Tuning a minibinder against a bacterial cyclase

The starting design is a 66-residue minibinder that meets its target, a bacterial cyclase, with two helices and a short leading loop.

Target sequence: MGVFVMSSEIAAPARDLFAWHQSPDALQRLIPPWERVTIEQRPASLGHGDEAILRMHVGPMSFRWVARHRDFIDRGDEGGEFTDEQMSGPFRRWVHRHLVRSTGAGQSVLEDRIEYELPMGRLGEWLAGWHVRRQLRRMFEYRHRVTRAAVESPQGTGSGGDR

Starting binder: GFSYEELKELFKAARRAIERAIKNADDPDERKRLEQRLKDVDSFAQFILAGEEGYEEYEREIEEER

This is the structural model for those sequences.
């Protein structure tokens, strides 16, 4: 079993950061431009049981990645969390927790935690795991950058304060 | 960490090991499970290798736009 974690400090209220993930465009905007992915089904919400279906294109072939949402919790000004679990896809197991928490007025933390298992057995996991972690780092660096730009850039940035 | 070519060889080796296990399996249910695992490894390998290639191409495009 592997674990990947990335946390970023975001200069935006936790409520706004968490709400952004619920926007209809968030899923599409979080797909890295170097991945050949089409959205076959958008989830109706981040709520319990709603599924996203992505089509991953690899040369002349493609396969589905189906993720089901669970454990949605809205904590208002303190942020919230939700989880998506692979129901079908390239991993043996994939559980992705999204966590948003407040660290003060106008300040929050975005954390992505992924528990995964590769289909290749223990030795293969050890040898391929470095590449998996590197690709996850690239993906989530992109995702955190996009998210930060989306919530820190609007007219709601700290222009009203002198701090 | 493994180079891209070494990673390809790792996936080929994994594929061969599973193929040997399928050939040696006496239990039809075990053979079915191994055949599914082979498909899963192939899909995973394609996903990982395509991700490396896609990122390299993306980086090249960004460099050219600067």
């Amino acid at each position: 079993m592997g674990v990947f974690v990335m946390s970023s400090e975001i200069a935006a209220p936790a409520r706004d950061l968490f709400a952004w993930h619920q926007s209809p465009d968030a899923l599409q905007r979080l797909i890295p431009p170097w991945e050949r992915v089409t959205i076959e089904q958008r989830p109706a919400s981040l709520g319990h049981g709603d599924e996203a279906i992505l089509r991953m294109h690899v040369g002349p072939m493609s396969f589905r990645w189906v993720a089901r949402h669970r454990d949605f919790i809205d904590r208002g000004d303190e942020g919230g969390e939700f989880t998506d679990e692979q129901m079908s896809g390239p991993f043996r197991r994939w559980v992705h927790r999204h966590l948003v928490r407040s660290t003060g007025a106008g300040q929050s933390v975005l954390e992505d935690r992924i528990e995964y298992e590769l289909p290749m057995g223990r030795l293969g996991e050890w040898l391929a795991g470095w590449h998996v972690r590197r690709q996850l780092r690239r993906m989530f660096e992109y995702r955190h950058r996009v998210t930060r730009a989306a919530v820190e850039s609007p007219q709601g940035t700290g222009s009203g304060g002198d701090r | 960490g493994f180079s891209y070519e070494e990673l390809k060889e790792l996936f080929k080796a994994a594929r061969r090991a599973i193929e040997r296990a399928i050939k040696n399996a006496d239990d039809p249910d075990e053979r079915k499970r191994l055949e599914q695992r082979l498909k899963d490894v192939d899909s995973f390998a394609q996903f990982i290798l395509a991700g490396e290639e896609g990122y390299e191409e993306y980086e090249r495009e960004i460099e050219e736009e600067r």

No binder here has been made or tested; all structures and outcomes are computed.

The binder's second helix supplies most of the interface. Its Phe44 and Phe47 share a hydrophobic surface around target Pro90 and Phe91, its Glu52 pairs with target Arg134 and Arg138, and its Tyr55 and Tyr58 rest on target Trp34. The leading loop and first helix lie against target Met120, Leu127, Ala128 and His131.

Each step alters the parent sequence, meaning the best design so far. Substitutions are always in the binder, and the residues they touch are the target's.

Step 1 is F11Q, in the first helix, where Phe11 rests against target Met120. Does this variant show enhanced affinity over the parent sequence?

Result: No, predicted affinity is comparable, and the parent stays. Gln11 hardly reaches Met120, but binder Ala14 now meets it, which may compensate for the missing ring.

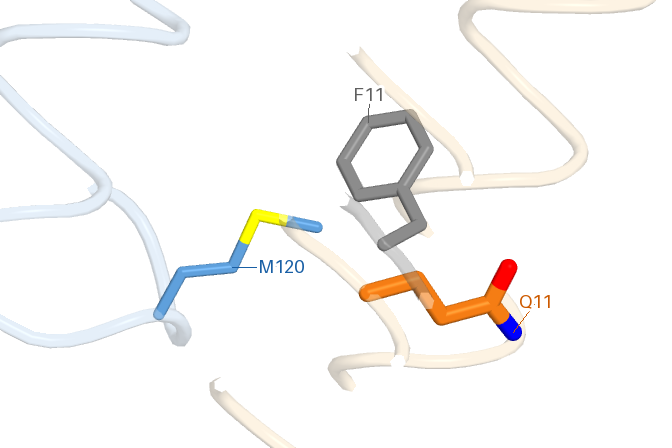
F11Q beside target Met120, with the old side chain gray, the new one orange and the target's residues blue. Throughout, dashed lines are the polar contacts of just the one model drawn; a bond that most other predictions lack is treated as absent in the text.

Step 2 is Q46F, in the second helix, where Gln46 leans on target Val58. Should we worry about binding?

Result: Yes, it is predicted to worsen greatly, so Gln46 stays. Phe46 reaches Met56, Val58 and Phe63, but binder Phe11, Val41 and Phe44 lose contacts with target Met120, Pro119 and Pro90, respectively. Accommodating the ring probably shifts the binder.

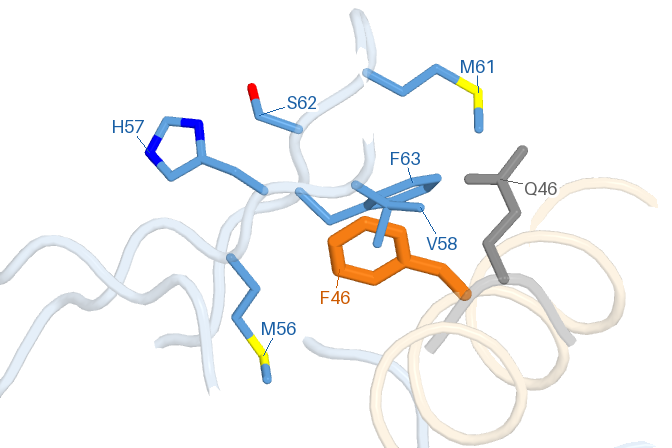
Q46F with target Met56, Val58, Met61 and Phe63.

Step 3 is D40T, replacing a second-helix aspartate that lies against target Pro119. If only improvements are worth keeping, does it qualify?

Result: It qualifies; predicted binding goes up, and D40T enters the parent sequence. Thr40 touches both Pro90 and Pro119, while binder Ser43 gains target Phe63 and Pro90. A charged carboxylate is costly to shield from water, so an uncharged side chain plausibly suits these prolines better.

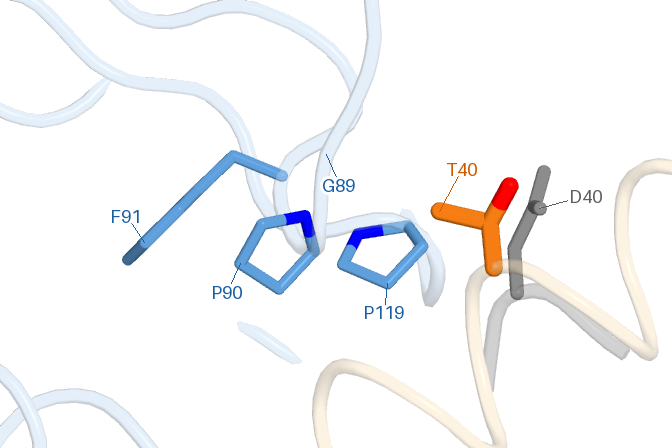
D40T with target Gly89, Pro90, Phe91 and Pro119.

Step 4 is G51H/Y58F, further along that helix. Gly51 only grazes target Trp34, Glu35 and Gln135, while Tyr58 sits on Pro33 and Trp34. Would the binder bind better or worse?

Result: Worse, by prediction, and neither substitution is kept. His51 meets Trp34 and Gln135 and hydrogen-bonds to Glu35, and Phe58 retains the tyrosine's partners. These contacts do not explain the decline, and either change could be responsible.

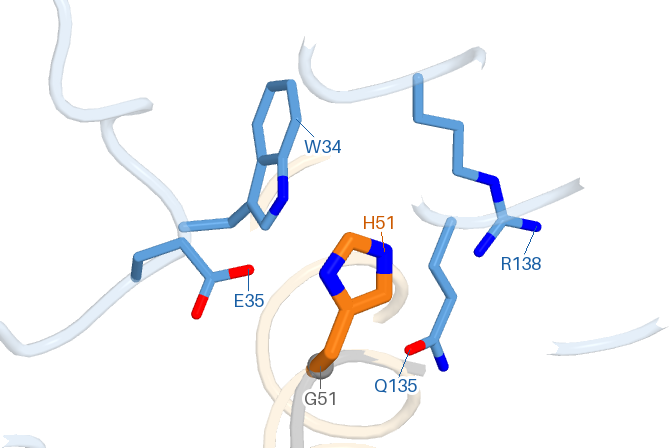
G51H with target Trp34, Glu35, Gln135 and Arg138.

Step 5 is F47W. Phe47, midway along the second helix, nestles among target Met56, Phe63, Trp65, Pro90 and Phe91. Is binding increased, decreased or unchanged?

Result: Essentially unchanged in the model, so Phe47 stays. Trp47 keeps Trp65 and Phe91 but trades the others for Val132, Gln135 and Leu136, and a backbone hydrogen bond to Gln135 passes to it from binder Ile48. The exchange appears to be even.

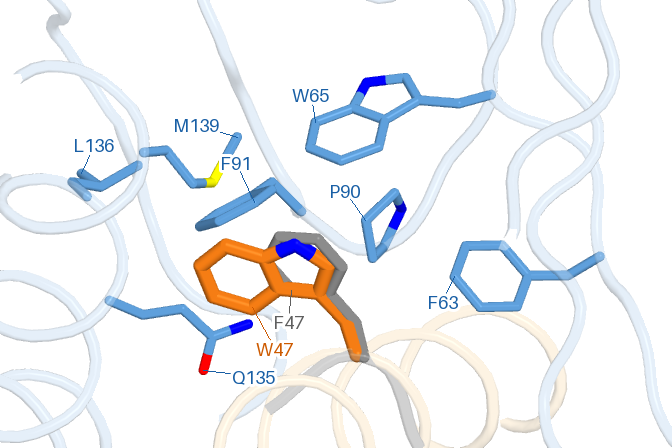
F47W with target Phe63, Trp65, Phe91, Gln135 and Leu136.

Step 6 is F44L. One turn earlier, Phe44 contacts target Pro90, Phe91, Leu118, Pro119, Met120 and Val132. Is the substitution deleterious?

Result: No, it is predicted to be neutral, and the parent stands. Leu44 gives up Met120 and Val132 but holds the rest, suggesting that a smaller hydrophobic side chain can do the essential work.

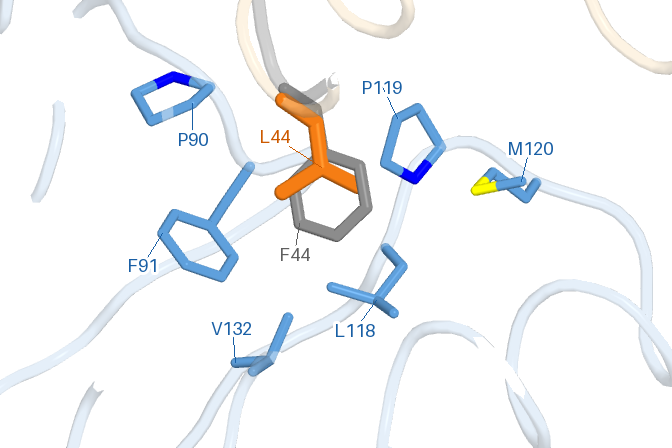
F44L with target Pro90, Phe91, Leu118, Pro119, Met120 and Val132.

Step 7 is F44Y, which adds a hydroxyl to the ring in that same hydrophobic pocket. Does it enhance affinity?

Result: No, predicted affinity is sharply diminished, and Phe44 remains. Tyr44 loses Pro90, Phe91 and Met120 and picks up Ala128, while binder Thr40 also leaves target Pro90. Since leucine is tolerated, the likely trouble is the hydroxyl's added length and polarity in an oily site.

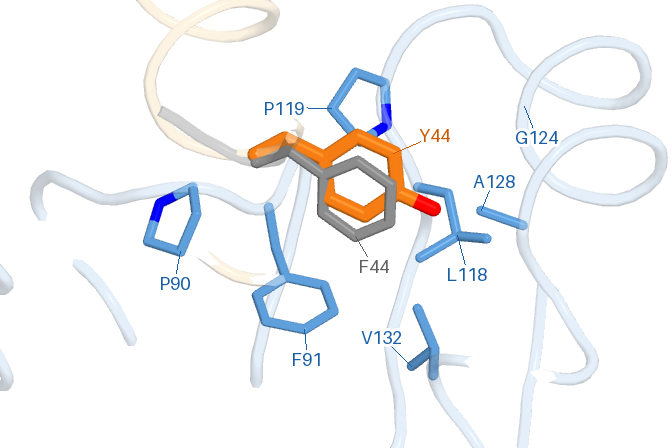
F44Y with target Pro90, Phe91, Leu118, Pro119, Ala128 and Val132.

Step 8 is T40L/G54Y, both in the second helix. Thr40 lies against target Pro90 and Pro119, and Gly54 just brushes Trp34. Is there cause for concern?

Result: No, the pair seems to leave predicted binding alone and is not adopted. Leu40 keeps both prolines and adds Arg92; Tyr54 lies on Arg36 and hydrogen-bonds to the backbone of His57 and Gly59. Binder Ser43 loses target Phe63 and Pro90, perhaps offsetting those gains.

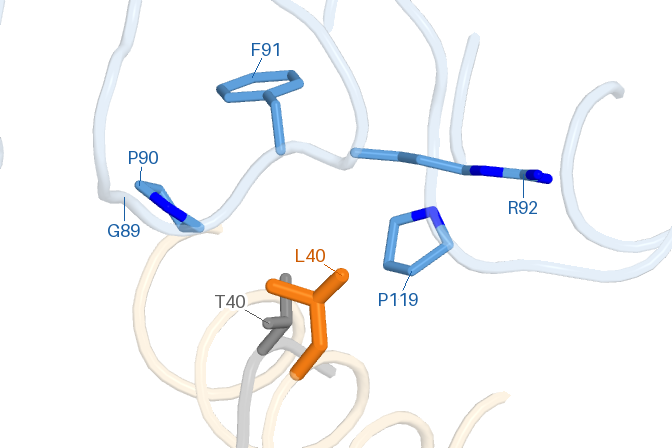
T40L with target Pro90, Phe91, Arg92 and Pro119.

Step 9 is F11Y, returning to the first-helix phenylalanine against target Met120. Does it earn a place as an improvement?

Result: It does not; predicted binding is flat. Like glutamine, tyrosine makes little contact with Met120, so that particular contact appears dispensable.

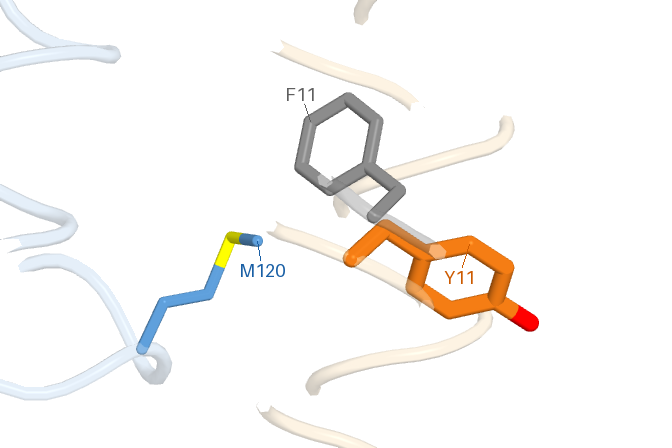
F11Y beside target Met120.

Step 10 is Y55M/Y58I, late in the second helix. Tyr55 touches target Trp34 and Arg138, and Tyr58 touches Pro33 and Trp34. Should binding be better or worse?

Result: Much worse, the prediction says, so both tyrosines stay. Met55 keeps only Arg138, and Ile58 finds no steady partner. Flat rings pack well against tryptophan and proline, and uncovering that patch is the likely cost, although the two substitutions cannot be separated.

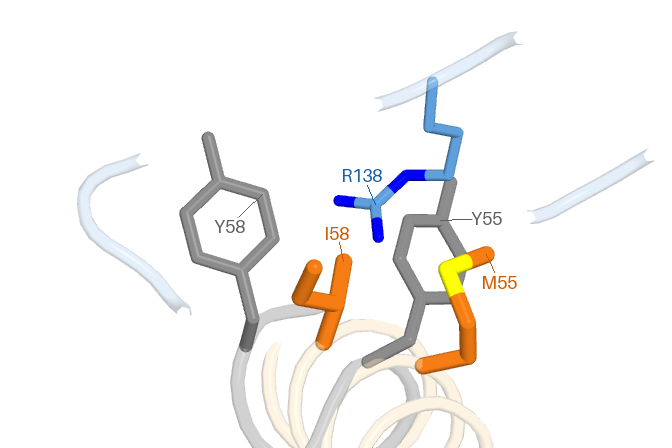
Y55M/Y58I with target Arg138, the old binder laid onto the new pose.

Step 11 is E52R, reversing the charge of a second-helix glutamate that forms salt bridges with target Arg134 and Arg138. How would you classify its effect on binding?

Result: Decreased, as modelled, so Glu52 stays. Arg52 makes no lasting target contact, and binder Ile48 loses its backbone hydrogen bond to target Gln135. Repulsion from the target's arginines is a plausible cause.

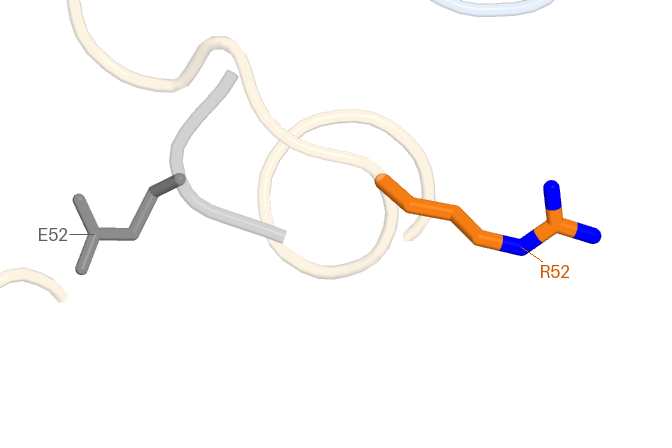
E52R, with the old binder laid onto the new pose and no target residue close enough to draw.

Step 12 is Y58W, enlarging the ring that rests on target Pro33 and Trp34. Does it harm binding?

Result: No, the computed effect is neutral, and Tyr58 is retained. Trp58 keeps both partners, suggesting that another aromatic face serves equally well.

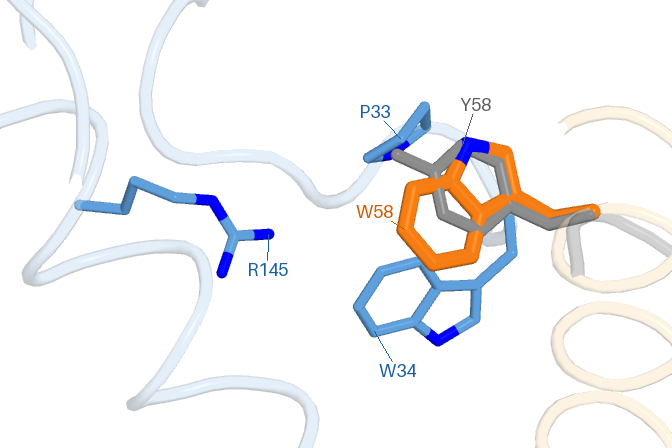
Y58W with target Pro33, Trp34 and Arg145.

Step 13 is V41F, in the second helix, where Val41 touches target Pro119 and Met120. Is affinity enhanced over the parent sequence?

Result: Yes, predicted affinity is enhanced, and V41F joins D40T in the parent. Phe41 settles on Met120 alone, and binder Thr40 loses target Pro90. Binder Arg37 gives up a hydrogen bond to the target Pro119 backbone but also escapes the like charge of target Arg92. That relief, or a broad ring against the flexible methionine, may explain the gain.

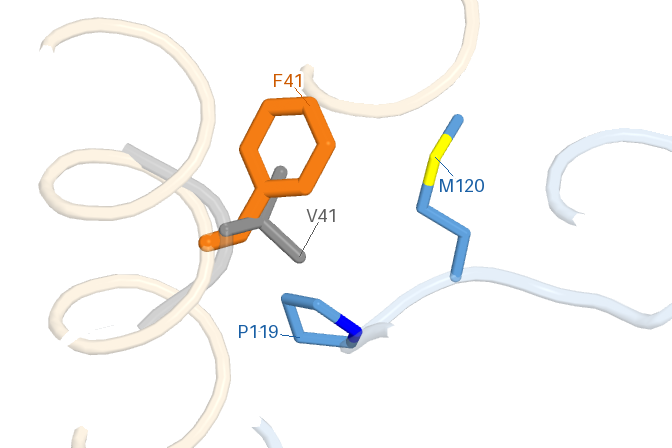
V41F with target Pro119 and Met120.

Step 14 is E52A. In the current parent, Glu52 hydrogen-bonds to target His131 as well as pairing with Arg134 and Arg138. Should we fear for binding?

Result: No, it is expected to stay about the same, and the parent is unchanged. Ala52 only skims Gln135 and Arg138, but binder Glu56 takes up a salt bridge to target Arg138. This backup may be why removing the charge is tolerated while reversing it is not.

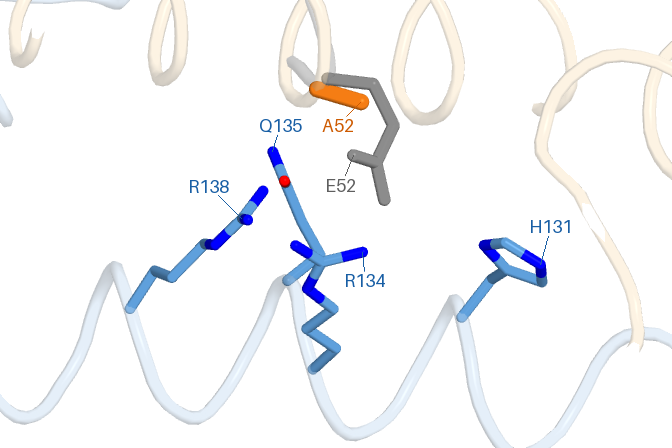
E52A with target His131, Arg134, Gln135 and Arg138.

Step 15 is G1H/I48V. Gly1, in the leading loop, scarcely touches target Trp130 and His131; Ile48, in the second helix, contacts Val132 and makes a backbone hydrogen bond to Gln135. Does the pair count as an improvement?

Result: It does not; modelled binding is level, so neither is kept. His1 lies against Trp130, while the shorter Val48 loses Val132 but keeps the hydrogen bond. The effects may be small or may cancel.

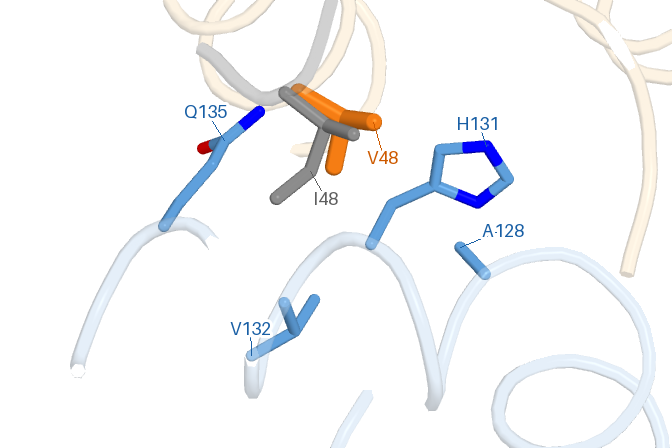
I48V with target Ala128, His131, Val132 and Gln135.

Step 16 is G1H/L10G. Gly1 again starts with only glancing contact at target Trp130 and His131, while first-helix Leu10 rests on Met120, Leu127 and Ala128. Better or worse?

Result: Better, by prediction, and both enter the parent sequence. His1 meets Trp130, and Gly10 hardly touches Leu127. Binder Phe2 gains target Trp126, and binder Leu7 and Phe11 gain target Leu127, though Phe11 and Phe44 leave target Met120. Removing the leucine may let the first helix resettle, but neither substitution is tried alone, so the credit belongs to the pair.

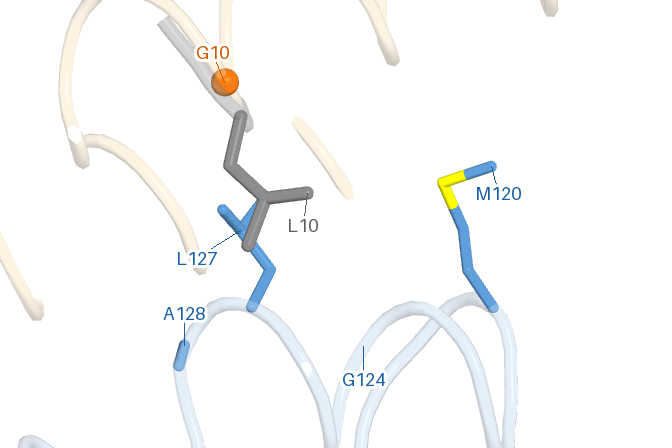
L10G with target Met120, Gly124, Leu127 and Ala128.

Step 17 is S43A/I48V, both in the second helix. Ser43 touches target Phe63 and Pro90, and Ile48 still contacts Val132 and bonds through its backbone to Gln135. Does binding rise, fall or hold?

Result: It is predicted to hold, and the parent stays. Ala43 keeps the serine's partners, while Val48 again loses Val132 and retains the hydrogen bond. Neither the hydroxyl nor the extra carbon seems essential.

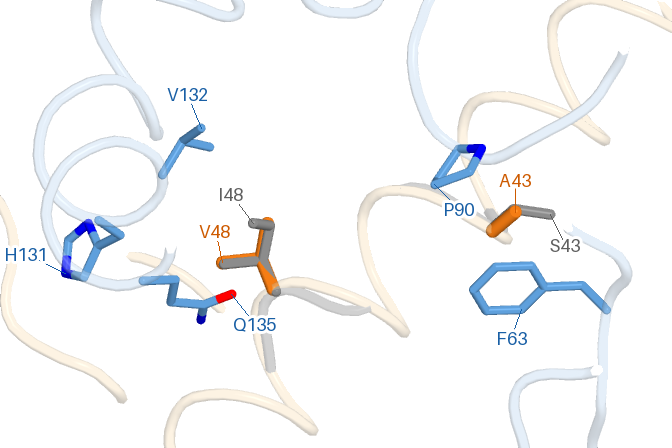
S43A/I48V with target Phe63, Pro90, Val132 and Gln135.

Step 18 tries F47W in the updated parent, where Phe47 still sits among target Met56, Phe63, Trp65, Pro90 and Phe91. Is it deleterious here?

Result: No, it is again neutral in the model and is not adopted. Trp47 keeps Trp65 and Phe91 and reaches toward Val132, Gln135 and Leu136 as before, so this site seems to accept either ring.

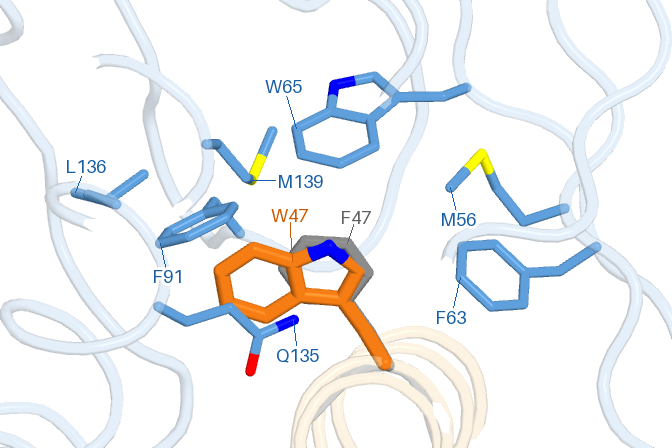
F47W with target Met56, Phe63, Trp65, Phe91, Gln135 and Leu136.

The best design overall carries G1H/L10G/D40T/V41F. It is predicted to bind far better than the starting design, and its interface is modelled with confidence.

Final binder: HFSYEELKEGFKAARRAIERAIKNADDPDERKRLEQRLKTFDSFAQFILAGEEGYEEYEREIEEER

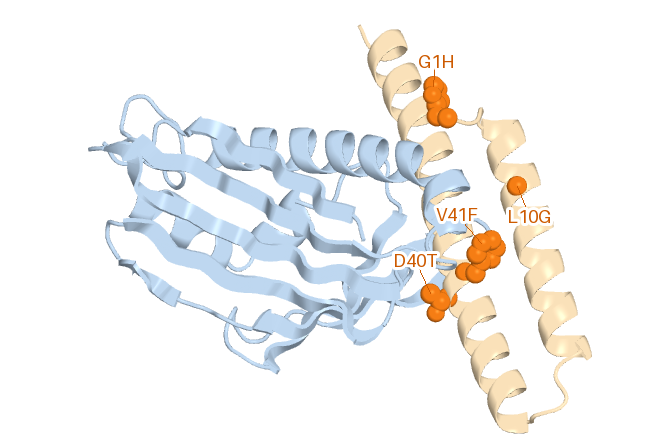
The final complex, with the target pale blue, the binder pale orange and the side chains that differ from the start as orange spheres.

The predictions favor a hydrophobic core at binder positions 44 and 47, covering the target surface around Pro90 and Phe91. Phenylalanine or leucine suits 44, and phenylalanine or tryptophan suits 47. Nearby, they favor uncharged threonine over aspartate at 40, although its direct contacts fade in the final design, and phenylalanine at 41 against target Met120.

At one end of the interface, they favor binder His1 together with Gly10, with Phe2, Leu7 and Phe11 gathered on target Leu127. At the other, they favor keeping aromatic rings at binder positions 55 and 58 over target Trp34. Binder position 52, facing target Arg134 and Arg138, can be glutamate or alanine.

The changes they disfavor are tyrosine at binder position 44, phenylalanine at 46, arginine at 52, and the pairs G51H/Y58F and Y55M/Y58I. Extra contacts alone are a poor guide, since a larger side chain can gain partners while the rest of the binder loses its own.